# Redesigning a minibinder for an RNA 2',3'-cyclic phosphodiesterase

The target is an RNA 2',3'-cyclic phosphodiesterase from a Gammaproteobacteria bacterium.

Target sequence: MSSDNTTRLFFALWPDPATRKRLTALQHTFSGQPGRFNHPHDLHTTLVFLGPVEAERMECVIAAAERVSPHPFSLLLDRCETWKKPRILCCTPATTPPPLTQLVTELEKALSGCGFEPEKRRYTPHVTLARKVQAEAGGQLAQPFSWQVEGFVLAGSGGQGPGPRYRILKKWRADS

Starting binder: QKTEEEKLREKLYRKFERAIQYFENGEPPPFETLEEFESFFESVRPFIDEEKYEKYYNMFLNYFED

A model of the two together, with the target as the first chain:
């Protein structure tokens, strides 16, 4: 047991309080179904998974993130769907904003200089609401809402039981 | 100063740990086919503790066999 000296990290979009409130309300509309809801303070959209990041590589990772200059954008969350294989319920946009795709591409390009390989699969933004679900829920939201994205974060796993699993290590704001 | 073998080992270890991260976060694993999954796991097996290897091999295999 020595995983604490090699913490798994990821870059993500982290919701502001108003967006988190809307996502939490959305979680409640599914509360009568089987599954385990993510803690409201763990709700996020992943940009890039890094796996373990040793202390000697952290400076490179932070420097890579500082070379990325995202612009603010609106992420319209307008549907929920169940992904059967991972057995998750998630909230998704029908259209991925080009600035979001650009942010992921730029992060991956910068991180390759630190030895992190890009993801081969197409980037599919989503907010996981619940895990271990049955494949039943989904559809267009009756009240879509926009997440005004003004930055991104580096987050790590905390490994807690019923409380939040993630901690934010560093934040970067978008230029406007 | 790291040899080429040590660099490869570290790269494979990070890729293995990243695959675990996907699974533990409730995401699809970063393999498109069963063949890709099995080839990767075979390549990392010498570098991973056997008990940890078997745990995650079986977890990912279940993902593909459903």
């Amino acid at each position: 047991m020595s995983s604490d000296n090699t913490t798994r990290l990821f870059f993500a979009l982290w919701p502001d309080p108003a967006t988190r409130k809307r996502l939490t309300a959305l979680q409640h509309t599914f509360s009568g179904q089987p599954g385990r809801f993510n803690h409201p303070h763990d709700l996020h959209t992943t940009l890039v998974f890094l796996g373990p990041v040793e202390a000697e590589r952290m400076e490179c990772v932070i420097a890579a993130a500082e070379r990325v200059s995202p612009h603010p954008f609106s992420l319209l969350l307008d549907r929920c769907e169940t992904w059967k294989k991972p057995r998750i319920l998630c909230c998704t946009p029908a259209t991925t904003p080009p600035p979001l795709t650009q942010l992921v591409t730029e992060l991956e390009k910068a991180l390759s200089g630190c030895g992190f390989e890009p993801e081969k699969r197409r980037y599919t933004p989503h907010v996981t609401l619940a895990r271990k679900v049955q494949a039943e829920a989904g559809g267009q939201l009756a009240q879509p809402f926009s997440w005004q994205v003004e930055g991104f974060v580096l987050a790590g796993s905390g490994g807690q039981g019923p409380g939040p699993r993630y901690r934010i290590l560093k934040k970067w704001r978008a230029d406007s | 100063q790291k040899t080429e073998e040590e660099k490869l080992r570290e790269k494979l270890y990070r890729k293995f740990e990243r695959a675990i991260q996907y699974f533990e976060n409730g995401e699809p694993p970063p393999f498109e086919t069963l063949e890709e999954f099995e080839s990767f796991f075979e390549s990392v097996r010498p570098f991973i503790d056997e008990e940890k290897y078997e745990k995650y091999y079986n977890m990912f295999l279940n993902y593909f066999e459903d």

All structures and effects on binding here are computed, not measured.

## Candidate 1: N25Y/E32K

The binder's Asn25, in helix 1, rests against the target's Phe49 and hydrogen bonds to its Tyr166. Binder Glu32, in a loop, just grazes target Arg121. With N25Y/E32K, the predicted verdict for binding is impairment.

The variant cannot be placed reliably on the target. A bulky ring at 25 or a positive charge near that arginine could be responsible.

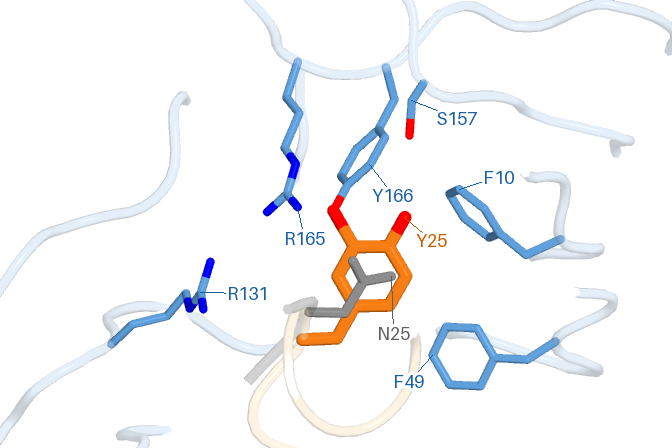
N25Y near target Phe10, Phe49 and Tyr166, with the old side chain gray, the new one orange and target residues blue. Each close-up shows one of several predicted models, with close polar atoms joined by dashes; the text follows the consensus of the predictions, so the two can differ.

## Candidate 2: I20V/D66V

Binder Ile20, in helix 1, leans on the target's Arg8, while Asp66, at the binder's tail, brushes target Lys85. After I20V/D66V, predicted affinity decreases relative to the incumbent, still the starting design.

No dependable binding arrangement emerges, leaving no contacts to explain the loss.

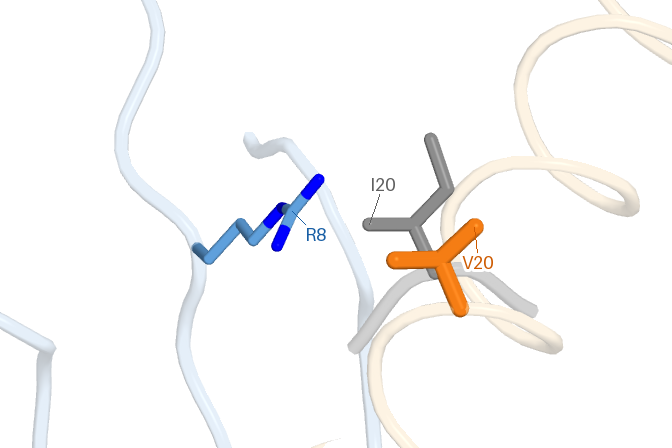
I20V beside target Arg8.

## Candidate 3: R18L/P29D

Arg18, in the binder's helix 1, lies along target Phe49, Leu50 and Gly51 and hydrogen bonds to the backbone of target Glu117. The backbone of binder Pro29, in the following loop, bonds to target Arg121. The R18L/P29D substitutions greatly reduce predicted affinity.

The binding position becomes uncertain. Leucine cannot make arginine's side-chain hydrogen bond, and losing proline may loosen the loop.

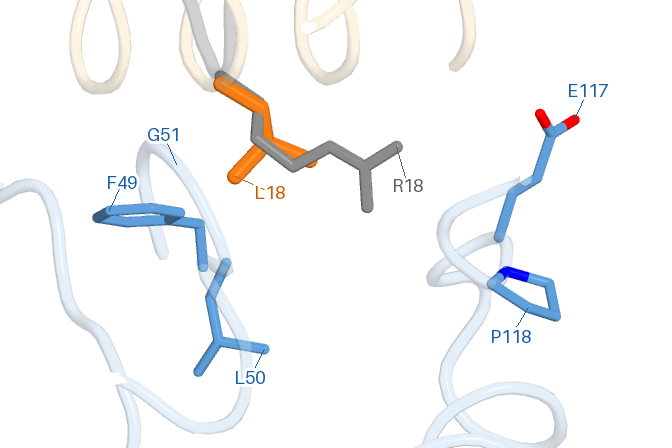
R18L, overlaid on the earlier design's pose, near target Phe49, Leu50, Gly51 and Glu117.

## Candidate 4: E27Q/E32M

In the binder's loop, Glu27 touches target Phe49 and hydrogen bonds to target His126, and Glu32 skims target Arg121. If E27Q/E32M is introduced, binding is expected to stay about the same.

The binder shifts. Gln27 meets target Trp83 and bonds to the backbone of target Thr124, while Met32's backbone bonds to that same Arg121. Binder Lys11 loses its salt bridge to target Glu117, so gains and losses may cancel.

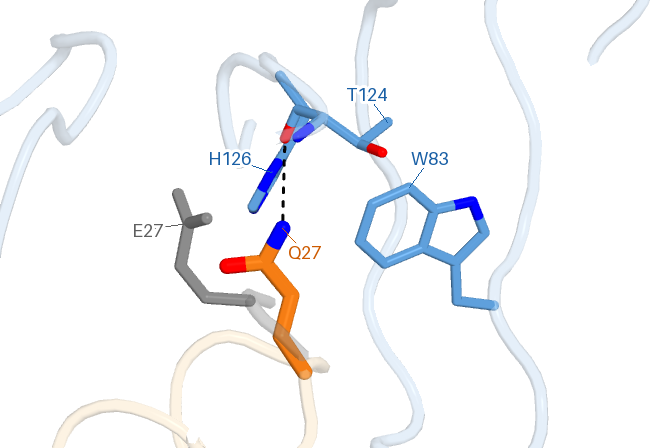
E27Q near target Trp83, Thr124 and His126, with the old binder overlaid on the new pose.

## Candidate 5: I20V

This time binder Ile20, which sits against target Arg8, changes alone. Following I20V, modelled affinity is roughly maintained.

The shorter valine hardly reaches Arg8, suggesting that this contact matters little. It also points to D66V, alone or in combination, as the trouble in candidate 2.

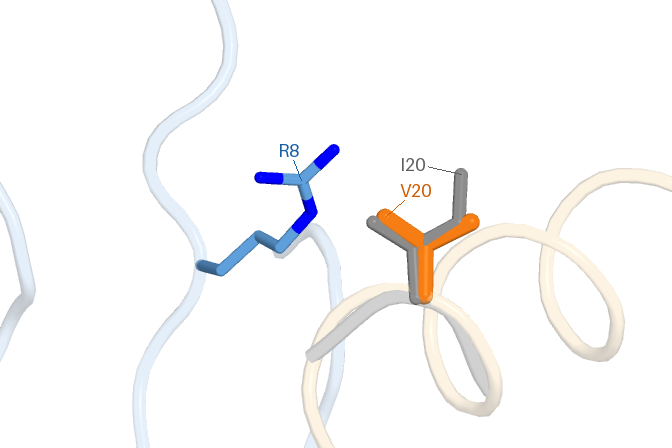
I20V next to target Arg8.

## Candidate 6: Q21I

Gln21, in the binder's helix 1, nestles against the target's Arg8 and Phe49 and hydrogen bonds to the backbone of its Leu9 and Gly51, all strand residues. The Q21I substitution sharply reduces predicted affinity.

The variant finds no convincing placement. Isoleucine gives up the hydrogen bonds, and its short, branched shape probably fits too poorly to compensate.

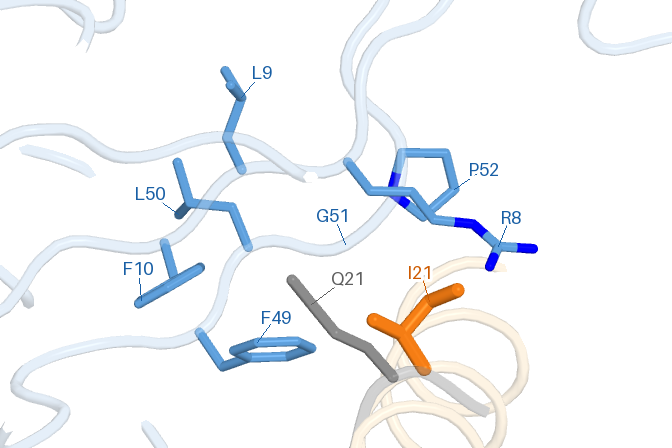
Q21I among target Arg8, Leu9, Phe49 and Gly51.

## Candidate 7: R14A/Y22E

In the binder's helix 1, Arg14 sits near the like-charged target Arg57, and Tyr22 touches target Phe49 while hydrogen bonding to target Glu119. With R14A/Y22E, the computed verdict is severe impairment.

The model cannot settle on a complex. Glutamate at 22 would face the target's acidic Glu119, a plausible penalty, though losing Arg14 may also hurt.

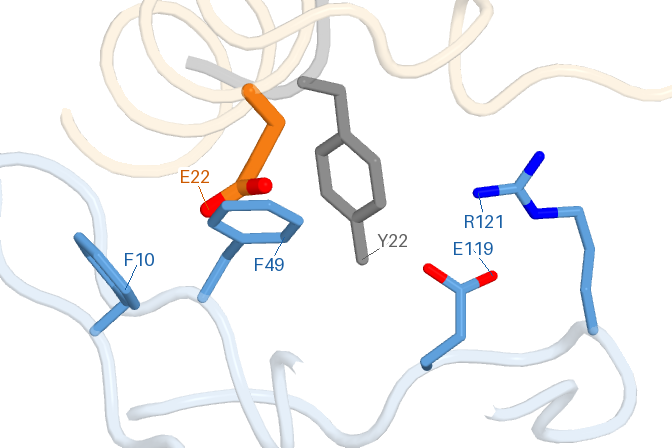
Y22E, overlaid on the earlier design's pose, near target Phe49, Glu119 and Arg121.

## Candidate 8: I20N/E27A

Binder Ile20 contacts target Arg8, and binder Glu27 contacts target Phe49 and His126. After I20N/E27A, predicted affinity holds about level with the incumbent's.

The binder again moves. Asn20 has no stable partner, and Ala27 lies against target Arg121. Neither original side chain seems essential at this stage, perhaps because the binder can resettle.

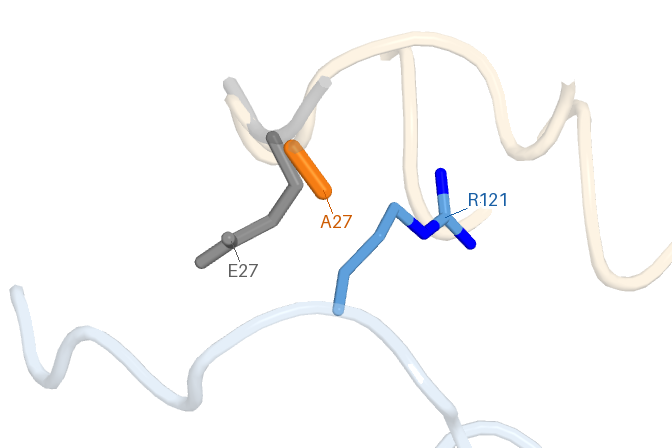
E27A near target Arg121, with the old binder overlaid on the new pose.

## Candidate 9: R18N/P28I

Binder Arg18 stretches from the target's Phe49 to its Glu117. Binder Pro28, in the loop, rests on target Pro86 and bonds through its backbone to target Arg121. The R18N/P28I pair greatly lowers expected affinity.

No trustworthy placement results. Asparagine is probably too short to stand in for arginine, but as in candidate 3, a loop proline disappears too, so the blame cannot be assigned.

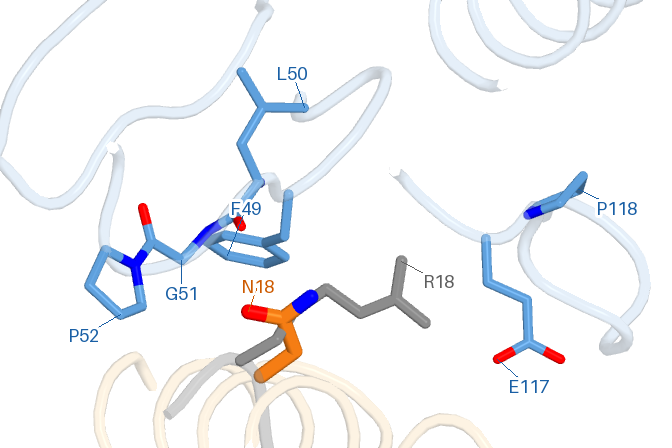
R18N near target Phe49, Leu50, Gly51 and Glu117.

## Candidate 10: N25M

Binder Asn25, which touches target Phe49 and hydrogen bonds to target Tyr166, now changes alone. If N25M is introduced, the predicted verdict is a large improvement, and this design becomes the incumbent.

Met25 settles among the target's Phe10, Phe49 and Tyr166. A flexible, nonpolar side chain likely fills this aromatic cluster better than a small amide, enough to outweigh the lost hydrogen bond. Candidate 1's tyrosine may have been too rigid, although E32K clouds that comparison.

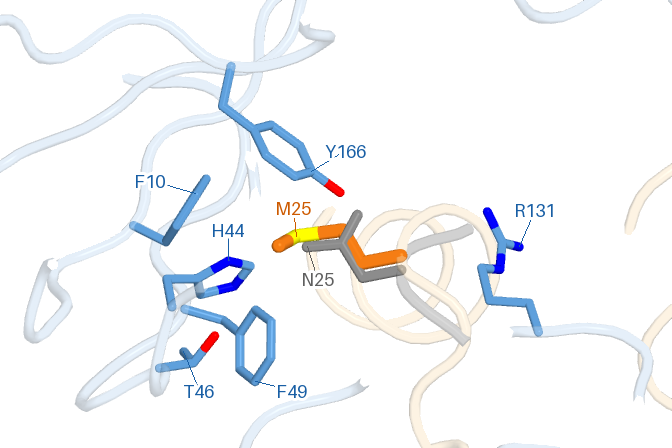
N25M among target Phe10, Phe49 and Tyr166.

## Candidate 11: I20V/Q21M

Binder Ile20 adjoins target Arg8. In the new incumbent, binder Gln21 hydrogen bonds to the backbone of target Leu9, Leu50 and Gly51. Following I20V/Q21M, predicted affinity falls steeply.

Val20 hardly reaches Arg8, while Met21 spreads over the target's Arg8, Leu9, Phe10, Phe49 and Gly51. Since I20V alone was neutral earlier, Q21M is the likelier cause. Methionine's packing apparently fails to repay the lost hydrogen bonds.

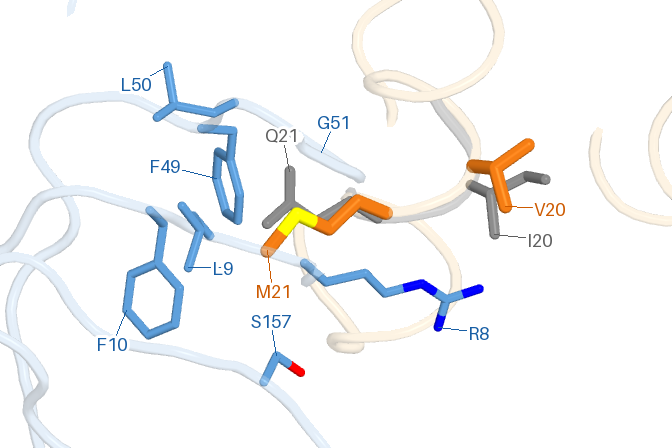
Q21M and I20V near target Arg8, Leu9, Phe10, Phe49 and Gly51.

## Candidate 12: Y22E/P28L

Binder Tyr22 links target Phe49 and Glu119. Binder Pro28 sits against target Trp83 and Pro86, its backbone bonded to target Arg121. The Y22E/P28L substitutions strongly reduce modelled affinity.

Glu22 forms a salt bridge with the target's Arg121 but lies close to its Glu119. Leu28 keeps proline's nonpolar partners, yet the backbone bonds from binder positions 28 and 29 to Arg121 vanish. Charge repulsion and a disturbed loop are both plausible causes.

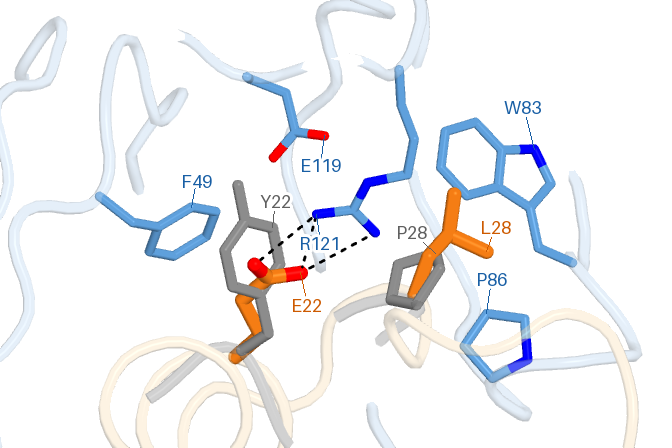
Y22E and P28L near target Phe49, Trp83, Pro86, Glu119 and Arg121.

## Candidate 13: K15R/Y22I

Lys15, in the binder's helix 1, only brushes target Glu117, while binder Tyr22 contacts target Phe49 and Glu119. With K15R/Y22I, binding is predicted to improve, and both changes join N25M in the incumbent.

Ile22 keeps the Phe49 contact without the hydrogen bond, suggesting that nonpolar packing is enough here. Arg15 sits near the target's like-charged Lys120, which does not explain a gain. Elsewhere, binder Glu24 regains a salt bridge to target Arg8, and binder Glu27 adds a hydrogen bond to target Thr128. Neither change can be credited alone.

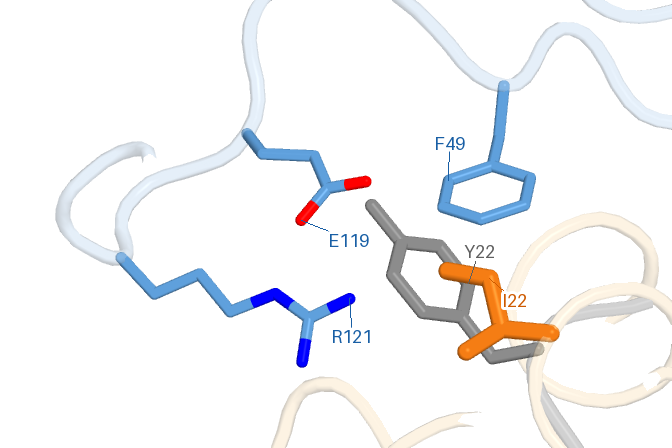
Y22I near target Phe49, Glu119 and Arg121.

## Candidate 14: K11R/Q21F

Lys11, in the binder's helix 1, forms a salt bridge with target Glu117. Binder Gln21 still bonds to the backbone of target Leu9 and Gly51. After K11R/Q21F, predicted affinity increases over the incumbent's, and both changes are kept.

Arg11 retains the salt bridge and also reaches target Gly115. Phe21 covers the target's Arg8, Leu9, Phe10, Phe49, Gly51 and Ser157, and binder Pro28 picks up target Ile88. A broad, flat ring may fill the site well enough to replace the hydrogen bonds, as isoleucine and methionine apparently could not. K11R may share the credit, however.

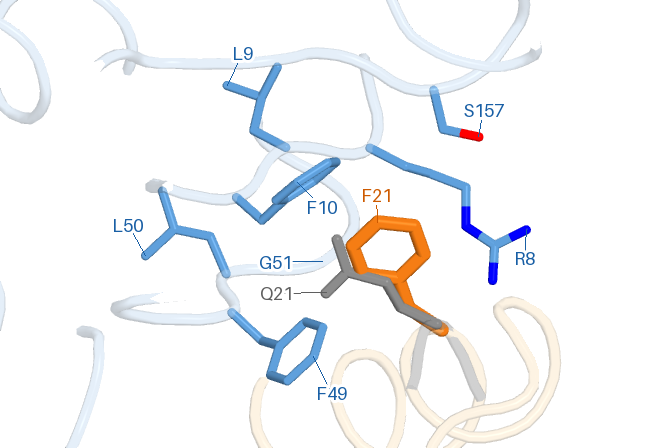
Q21F among target Arg8, Leu9, Phe10, Phe49, Gly51 and Ser157.

## Candidate 15: R11K/E27Q

Binder Arg11 engages target Gly115 and Glu117, and binder Glu27 hydrogen bonds to target His126 and Thr128. The R11K/E27Q pair greatly reduces computed affinity.

Lys11 keeps the salt bridge but loses Gly115. Gln27 gives up both hydrogen bonds for one to target Arg121, which loses its bond to binder Pro29. E27Q was tolerated in candidate 4, where the binder shifted, so either its cost depends on context or Arg11 matters considerably.

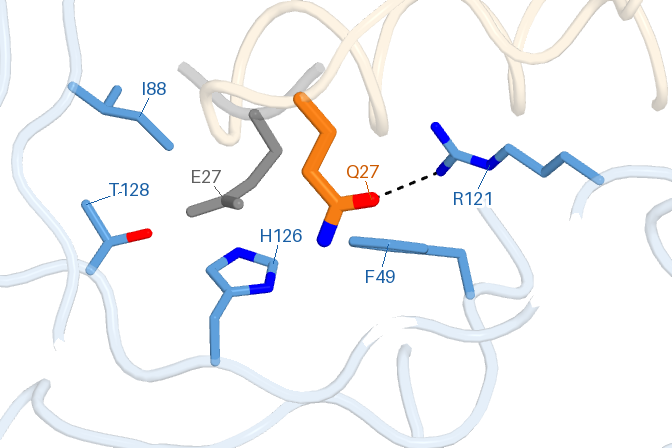
E27Q near target Phe49, Arg121, His126 and Thr128.

## Candidate 16: E65R

Glu65, in the binder's helix 3, has no lasting contact with the target. If E65R is introduced, the expected verdict is essentially no change.

Arg65 finds no partner either, which probably explains why reversing the charge matters so little.

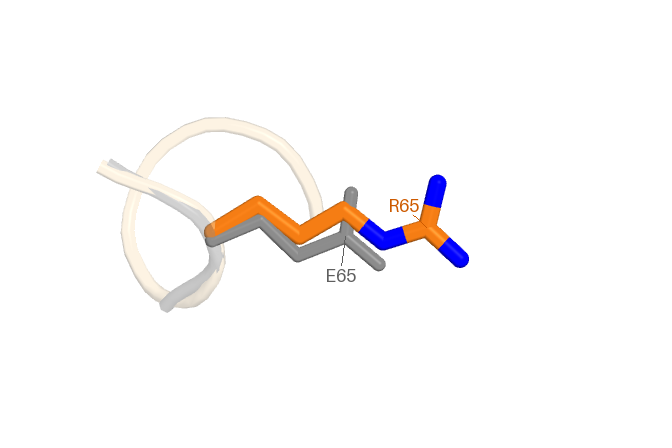
E65R, with no target residue close enough to draw.

## Candidate 17: R11Y/F64W

Binder Arg11 touches target Gly115 and pairs with target Glu117. The backbone of Phe64, in the binder's helix 3, hydrogen bonds to target Lys85. Following R11Y/F64W, predicted affinity decreases.

Tyr11 still touches Glu117 but cannot form a salt bridge, and Trp64 leans on Lys85 without the backbone bond. Either lost polar interaction could account for the decline.

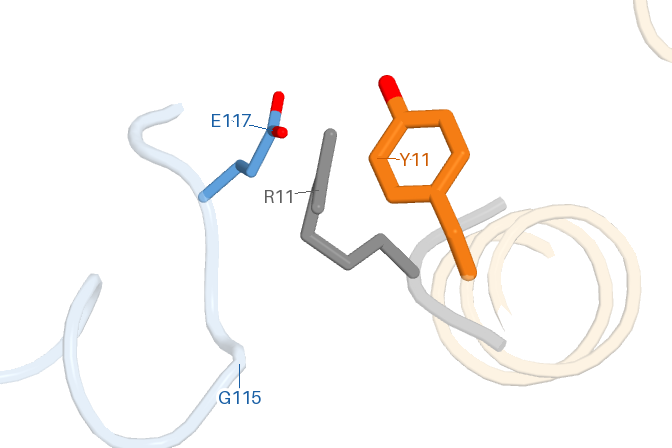
R11Y beside target Gly115 and Glu117.

## Candidate 18: R14Y

In the incumbent, binder Arg14 lies against the target's Gly115 and Phe116 and hydrogen bonds to the Gly115 backbone, despite the nearby target Arg57. The R14Y substitution reduces predicted affinity.

Tyr14 keeps Phe116 but trades Gly115 for a contact and backbone bond with target Leu50. Binder Pro28 also loses target Ile88. Arginine's hold on the Gly115 loop seems worth more than relief from the like charge.

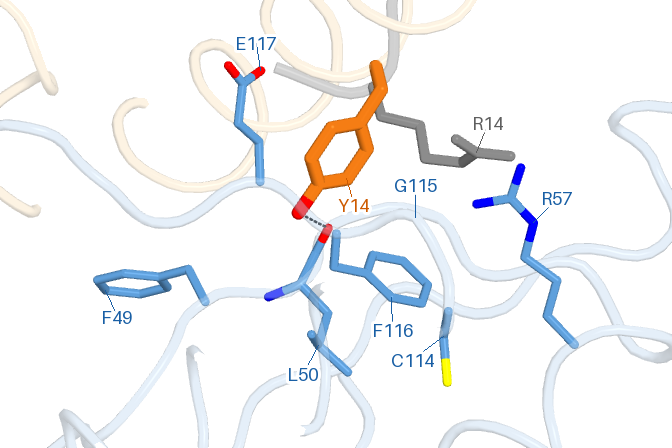
R14Y near target Leu50, Arg57, Gly115 and Phe116.

## The final design

The best design is candidate 14, carrying K11R/K15R/Q21F/Y22I/N25M. It has a confidently modelled interface and is predicted to bind far better than the start.

Final binder: QKTEEEKLRERLYRRFERAIFIFEMGEPPPFETLEEFESFFESVRPFIDEEKYEKYYNMFLNYFED

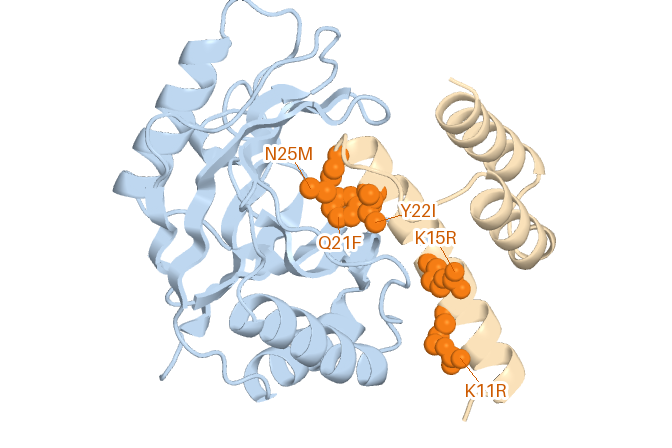
The final complex, with the target pale blue, the binder pale orange and the changed side chains as orange spheres.

## What this target wants from a binder

The predictions favor a nonpolar helix face over the target's Phe10, Phe49 and Tyr166. Methionine at binder position 25 has the clearest support, since it was tested alone. Phenylalanine at 21 and isoleucine at 22 complete the patch, though each arrived with another change. Shape seems to matter as well as greasiness, because designs with isoleucine or methionine at 21 fare much worse.

Beside this patch, the predictions favor arginines at binder positions 11, 14, 15 and 18. In the final model, Arg11 and Arg15 form salt bridges with target Glu117, while Arg14 and Arg18 hydrogen bond to the backbone of the same target loop.

The binder's own loop appears best left with Glu27 bonding to target His126 and Thr128, and with Pro28 and Pro29 holding target Arg121 through their backbones. Binder positions 20 and 65 look tolerant. The predictions argue against tyrosine at 14 and, on evidence from paired changes only, against glutamate at 22, tyrosine at 11, shortening Arg18 and replacing either loop proline.